# Fitting a minibinder to the sheet of an NTF2 family protein

A β-sheet surface that mixes greasy side chains with charged and polar ones poses an awkward problem: a binder has to displace water without leaving polar groups buried and unpaired. That was the problem on this target, a nuclear transport factor 2 (NTF2) family protein from Actinomycetes.

Target sequence, possibly a single domain of the protein: MNDTDLLNGRRFVMISSTASAVDADAPTEFAYEESGGVIWGHYTGDTVIHGRFVGTRDADRIELSYVHLLKSGERASGRSTSRIETAEDGRLRLVEEFQFEGDDATHVSVCAEVVS

Starting minibinder, 92 residues: MKRKYDLLGFAFRTKNGYRVVLALFEGDVVLEKASAKGKDIEEFKEILKEIYEEFKAKIKEALKSEEAKEELKIILKELKEFFEKVEEEFLR

Predicted structure:
């Protein structure tokens, strides 16, 4: 057994972010699909009405391009990079690392896999 | 304007070359997707030409209804702009 299509059909919820507080009442939830190293999916929660993404996975590294519609009516887009970690219970975590300009601190946002 | 369709694209360098990924969404559903890779800049140039034409045709077929006519114009413009940006960033 290999890790082909590892993220296909998996769902995640954002549980923490060093850059901002997570809204426990309406956390951002992600639904991933994967085929042949191509990733796509959607997300919603917090201020996001509809979020969509496309990208790639290579081993434990994910790179995405996304676009979403905010509750304010504003449409926004961007890119992100994440690493995949496996927890002791076998669930996945997606860890995004980034730095703001002029700030030496590394910021981390963590999304934990949800099993229905 | 109320948008029903969204086009996403992502081009990047890997240790084994260059890759591009595209997807056309209708709400949360992927209607069309495509990806390609080239081992070097020259191969990537050729791949970009091919995938642009192929995905443009897919978009036109998917959004051929009269109701999608105005969004088709927007999506095709966004597709062209994406490839122009990729060429500027990677092919100079």

All structures and outcomes here were computed rather than measured, so every verdict on binding is a prediction. Each round made substitutions in the current lead, meaning the best binder so far. At first that was the starting design, which had no reliable placement on the target.

## Round 1: L8I and A23I

The binder bearing L8I and A23I was predicted to underperform the current lead. These substitutions, in strands 1 and 2, reshaped one hydrophobic side chain and enlarged another. Neither design docked convincingly, so no contacts could explain the drop, and both substitutions were discarded.

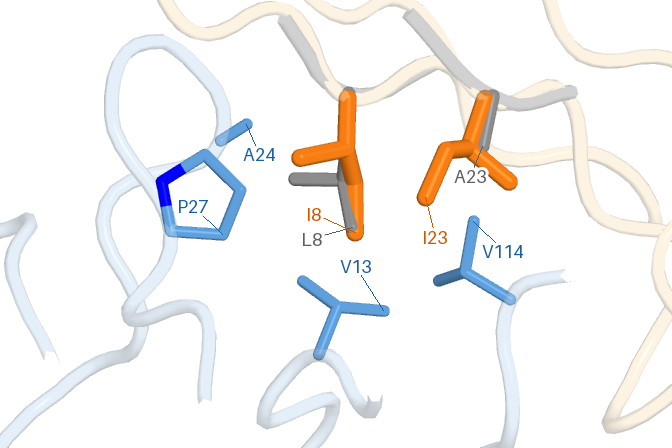
L8I and A23I near target V13, A24, P27 and V114, with the old binder laid onto the new pose, old side chains gray, new ones orange and target residues blue. Throughout, dashed lines are the polar contacts of just the one model drawn; the text follows the consensus of the predictions, so the two can differ.

## Round 2: F10L

With F10L, predicted binding deteriorated relative to the current lead. Trading an aromatic ring in strand 1 for a smaller aliphatic group left the binding mode unresolved, and the cause of the decline with it. F10 stayed.

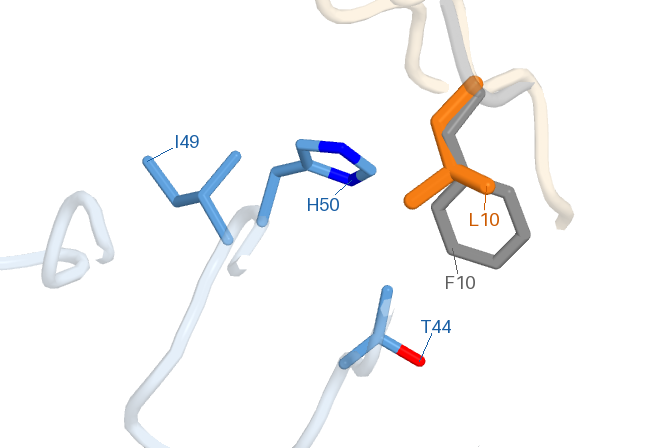
F10L near target T44, I49 and H50, with the old binder laid onto the new pose.

## Round 3: R19H and G27D

With R19H and G27D installed, the design was expected to be an inferior binder. The substitutions, in strand 2 and a loop respectively, shifted its charge in the negative direction, but there was still no trustworthy interface to interpret. Neither was kept.

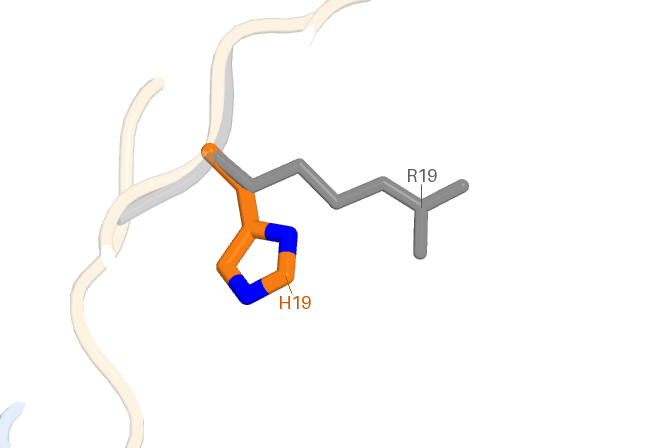
R19H, with the old binder laid onto the new pose and no target residue close enough to draw.

## Round 4: L8V and K33L

Versus the current lead, the design with L8V and K33L was predicted to bind far better. A well-defined complex appeared: binder V8 in strand 1 nestled against target R52, F53, V54 and S65, while binder L33 in strand 3 lay against target V38 and W40.

Valine is compact and favors strands, and leucine plausibly suited that hydrophobic patch better than a charged lysine. Because they arrived together, neither could take sole credit. Both were carried forward.

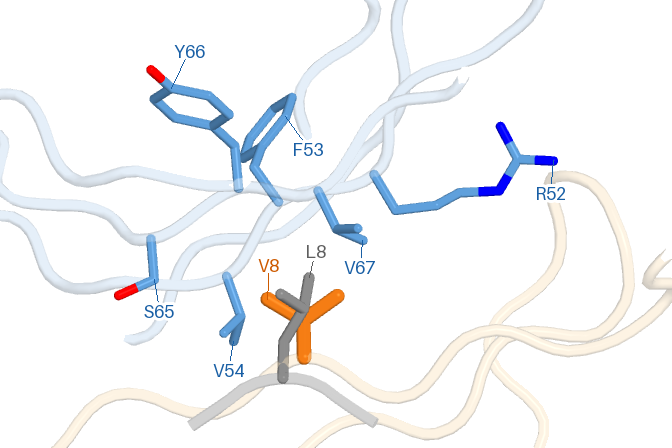
L8V beside target R52, F53, V54, S65, Y66 and V67.

## Round 5: V8T

The binder bearing V8T fell far short of the current lead in predicted binding. Valine had rested on target R52, F53, V54 and S65, whereas the threonine variant could no longer be placed reliably. The two side chains are nearly the same shape, which suggests that this spot tolerated a hydroxyl poorly in place of a methyl. V8 stayed.

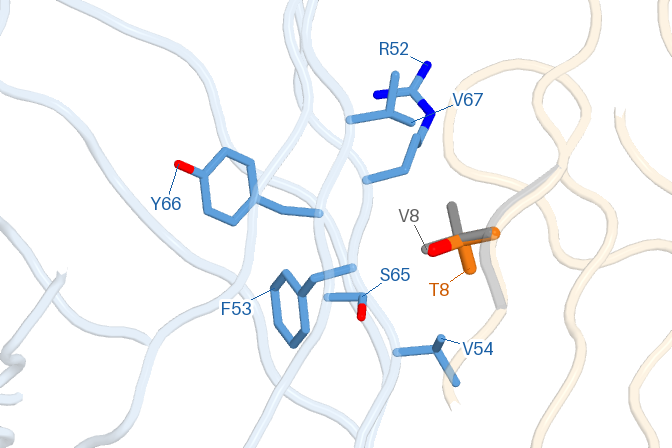
V8T laid onto the earlier design's pose, beside target R52, F53, V54, S65, Y66 and V67.

## Round 6: G9V

With G9V, modelled binding deteriorated sharply. This strand 1 position kept its backbone hydrogen bond to target S65, so the contacts did not explain the loss. One possibility is that a branched side chain strained the packing where glycine had needed no room. The substitution was dropped.

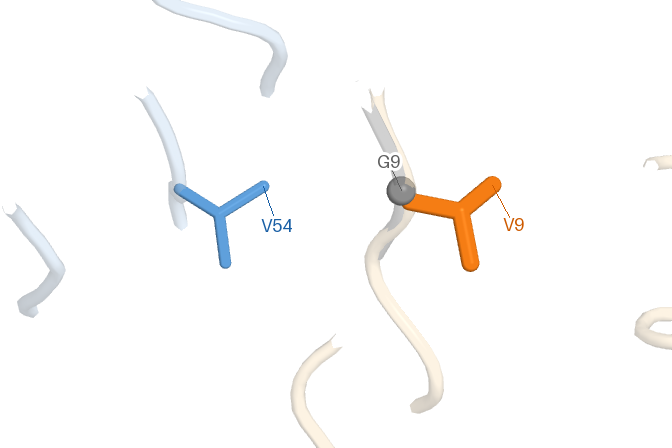
G9V beside target V54.

## Round 7: D28E

With D28E installed, the design was predicted to be a far inferior binder. Binder D28, in a loop, had touched target H42 and formed a salt bridge with target R52. With glutamate, the whole docking arrangement became uncertain. The charge was the same, so the extra methylene may have put the carboxylate out of position. D28 was retained.

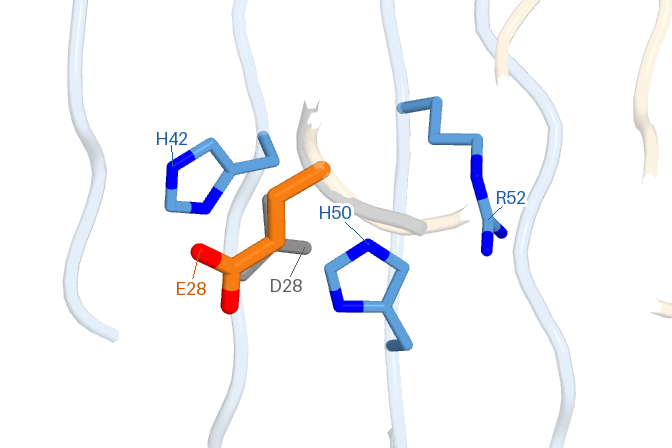
D28E beside target H42, H50 and R52.

## Round 8: F25Y

Versus the current lead, F25Y was computed to bind worse. The strand 2 ring still lay against target G41 and R52, and its new hydroxyl hydrogen-bonded to the backbone of target G41 and F53. Those bonds may not have repaid the cost of stripping water from the hydroxyl, a common catch with interface polar groups. F25 stayed.

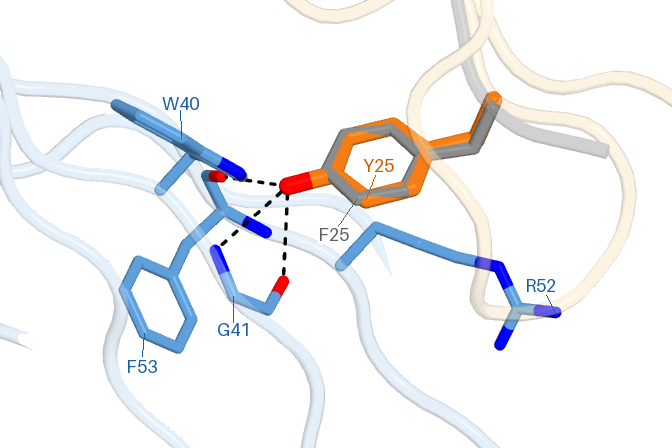
F25Y beside target W40, G41, R52 and F53.

## Round 9: A68F

The binder bearing A68F outperformed the current lead in predicted binding and replaced it. Neither residue at this loop position made a consistent contact with the target, so the interface offered no explanation. An effect on the binder's own fold was possible, though only a guess.

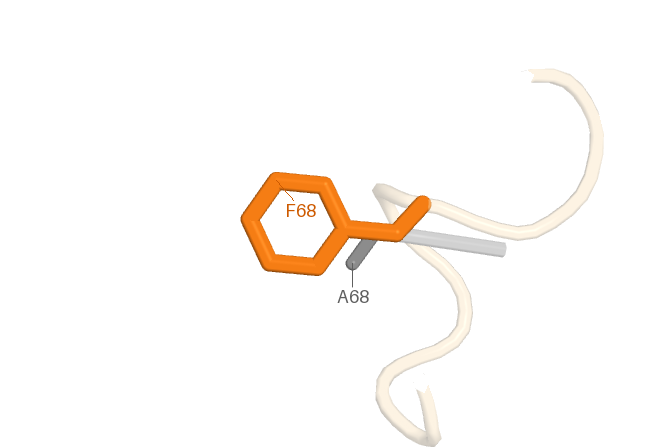
A68F, with no target residue close enough to draw.

## Round 10: F12Q

With F12Q, predicted binding improved greatly. Phenylalanine in strand 1 had simply leaned on target T56. Glutamine kept that contact and added hydrogen bonds to target T56 and E63. Nearby, binder F10 gained packing against target V54, G55 and T56, while binder A23 lost touch with target V54.

An amide can pair with a hydroxyl and a carboxylate in a way that a phenyl ring cannot, and the slimmer side chain may also have let F10 settle onto the sheet. This design became the current lead.

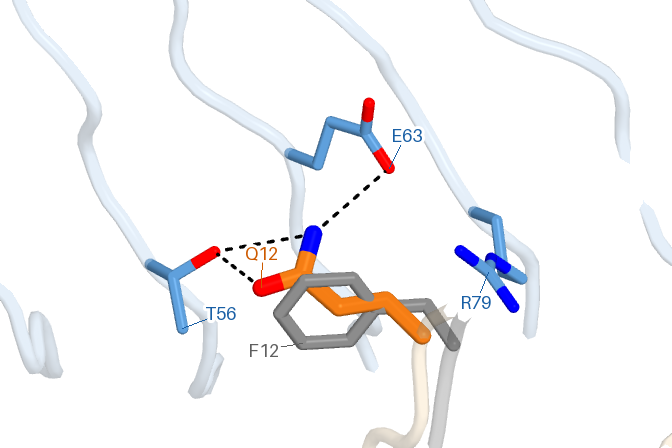
F12Q beside target T56, E63 and R79.

## Round 11: V30A

With V30A installed, the design was expected to be a roughly equivalent binder. Valine in strand 3 had rested against target W40, which alanine only grazed. Binder F25 picked up contact with W40 while losing target V54, perhaps compensating for the smaller side chain. With no clear gain, V30 stayed.

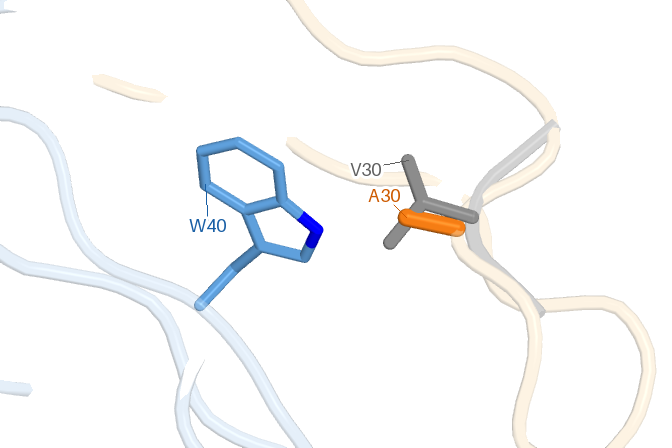
V30A beside target W40.

## Round 12: F10L

Versus the current lead, F10L was predicted to bind about equally well. Phenylalanine had spread across target V54, G55, T56, E63, L64, S65 and R79. Leucine reached only G55, E63, S65 and R79, which apparently sufficed. The same substitution had been unfavorable in round 2, a reminder that its effect depended on the surrounding design. The lead kept F10.

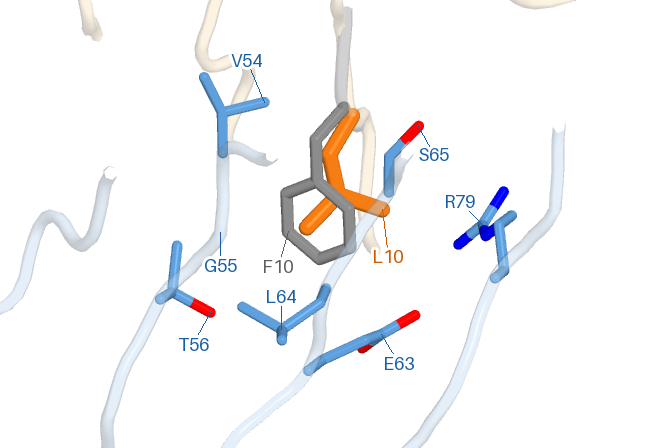
F10L beside target V54, G55, T56, E63, L64, S65 and R79.

## Round 13: R13K and L33I

The binder bearing R13K and L33I performed much like the current lead in the predictions. Position 13 in strand 1 had no lasting target contact with either basic residue, and isoleucine at 33 met target W40 as leucine had. Both changes preserved the side chain's character, consistent with the flat result. Neither was adopted.

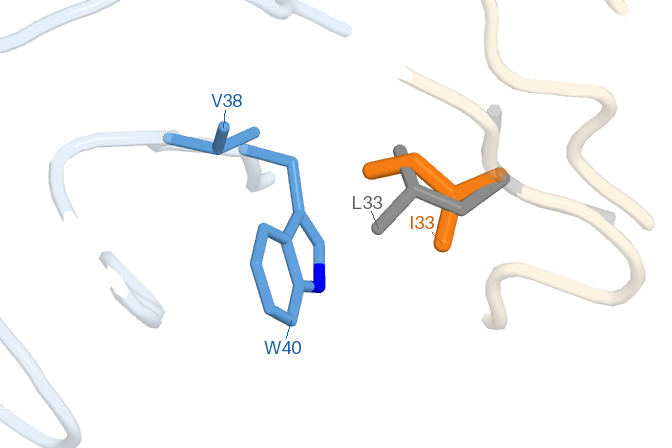
L33I beside target V38 and W40.

## Round 14: V30F

With V30F, computed binding deteriorated. The larger side chain still touched target W40, while binder F25 exchanged target V54 for W40 and binder A23 regained V54. F25 had made the same exchange harmlessly in round 11, so excess bulk at position 30 seemed the likelier cause. V30 was retained.

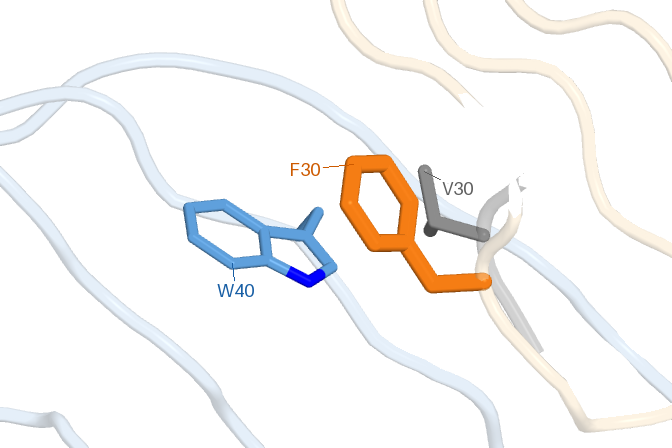
V30F beside target W40.

## Round 15: G9A and V21L

With G9A and V21L installed, the design was predicted to be an inferior binder. Alanine kept the backbone hydrogen bond to target S65, and leucine in strand 2 added target G55 to valine's contacts with V38 and V54. Binder A23 gained contact with target V54, but binder F10 and F25 lost it, and binder R19 lost its hydrogen bond to the backbone of target G36.

Added bulk may have nudged the two surfaces out of fit, though either substitution could have been responsible. Both were dropped.

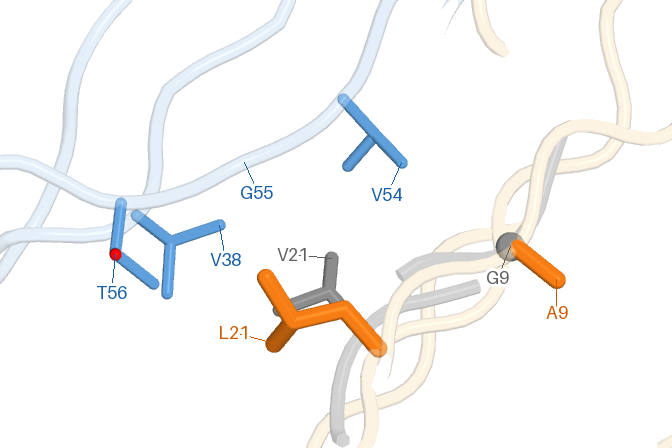
V21L and G9A beside target V38, V54, G55 and T56.

## Round 16: D28F

Versus the current lead, D28F was modelled to bind worse. The ring lay against target H42 and H50 but gave up the salt bridge to target R52. Binder D6 also lost contact with target V67, and binder V8 with target Y66. Together with round 7, this suggested that both the charge and the short reach of aspartate mattered. D28 stayed.

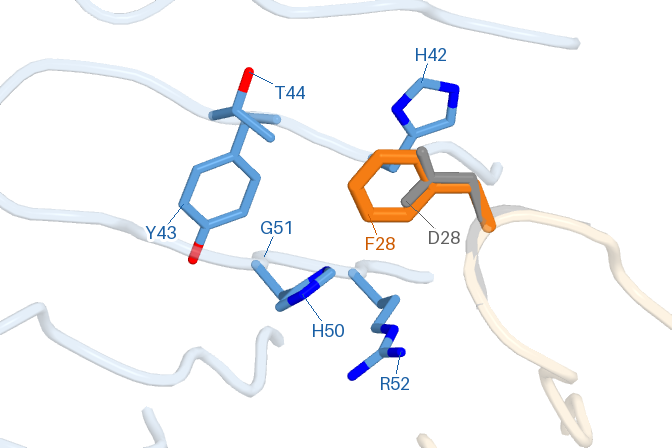
D28F beside target residues including H42, H50 and R52.

## What the predictions favor on this target

The best design overall came from round 10. It carried L8V, F12Q, K33L and A68F and was predicted to bind far better than the start, with a well-defined interface.

Final sequence: MKRKYDLVGFAQRTKNGYRVVLALFEGDVVLELASAKGKDIEEFKEILKEIYEEFKAKIKEALKSEEFKEELKIILKELKEFFEKVEEEFLR

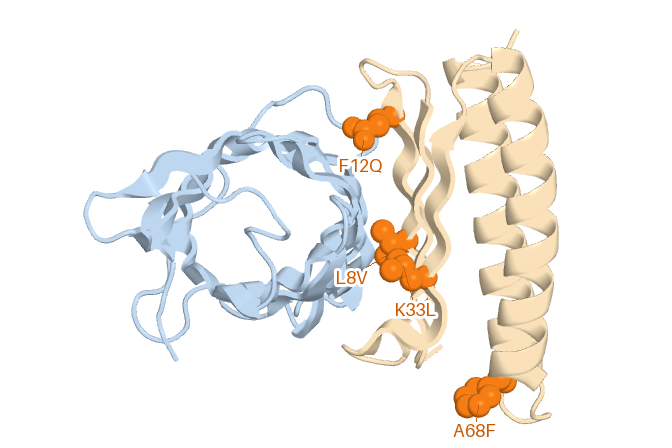
The whole final complex, with the target pale blue, the binder pale orange and side chains that differ from the start as orange spheres.

Binder strand 1 carried much of the modelled interface. The predictions favored a compact, nonpolar valine at 8 against target R52, F53 and V54, and glycine at 9, whose backbone bonded to target S65. Position 10 accepted phenylalanine or leucine once the interface was established, and 12 favored glutamine paired with target T56 and E63.

Elsewhere on the binder, they favored an unmodified phenyl ring at 25, a short acid at 28 for target R52, and leucine or isoleucine at 33 against target W40. Valine or alanine served at 30. F68 helped without any evident contact.

The changes to avoid, by these predictions, were a hydroxyl at 8 or 25, a longer acid or an aromatic ring at 28, and extra bulk at 9 or 30, and possibly at 21.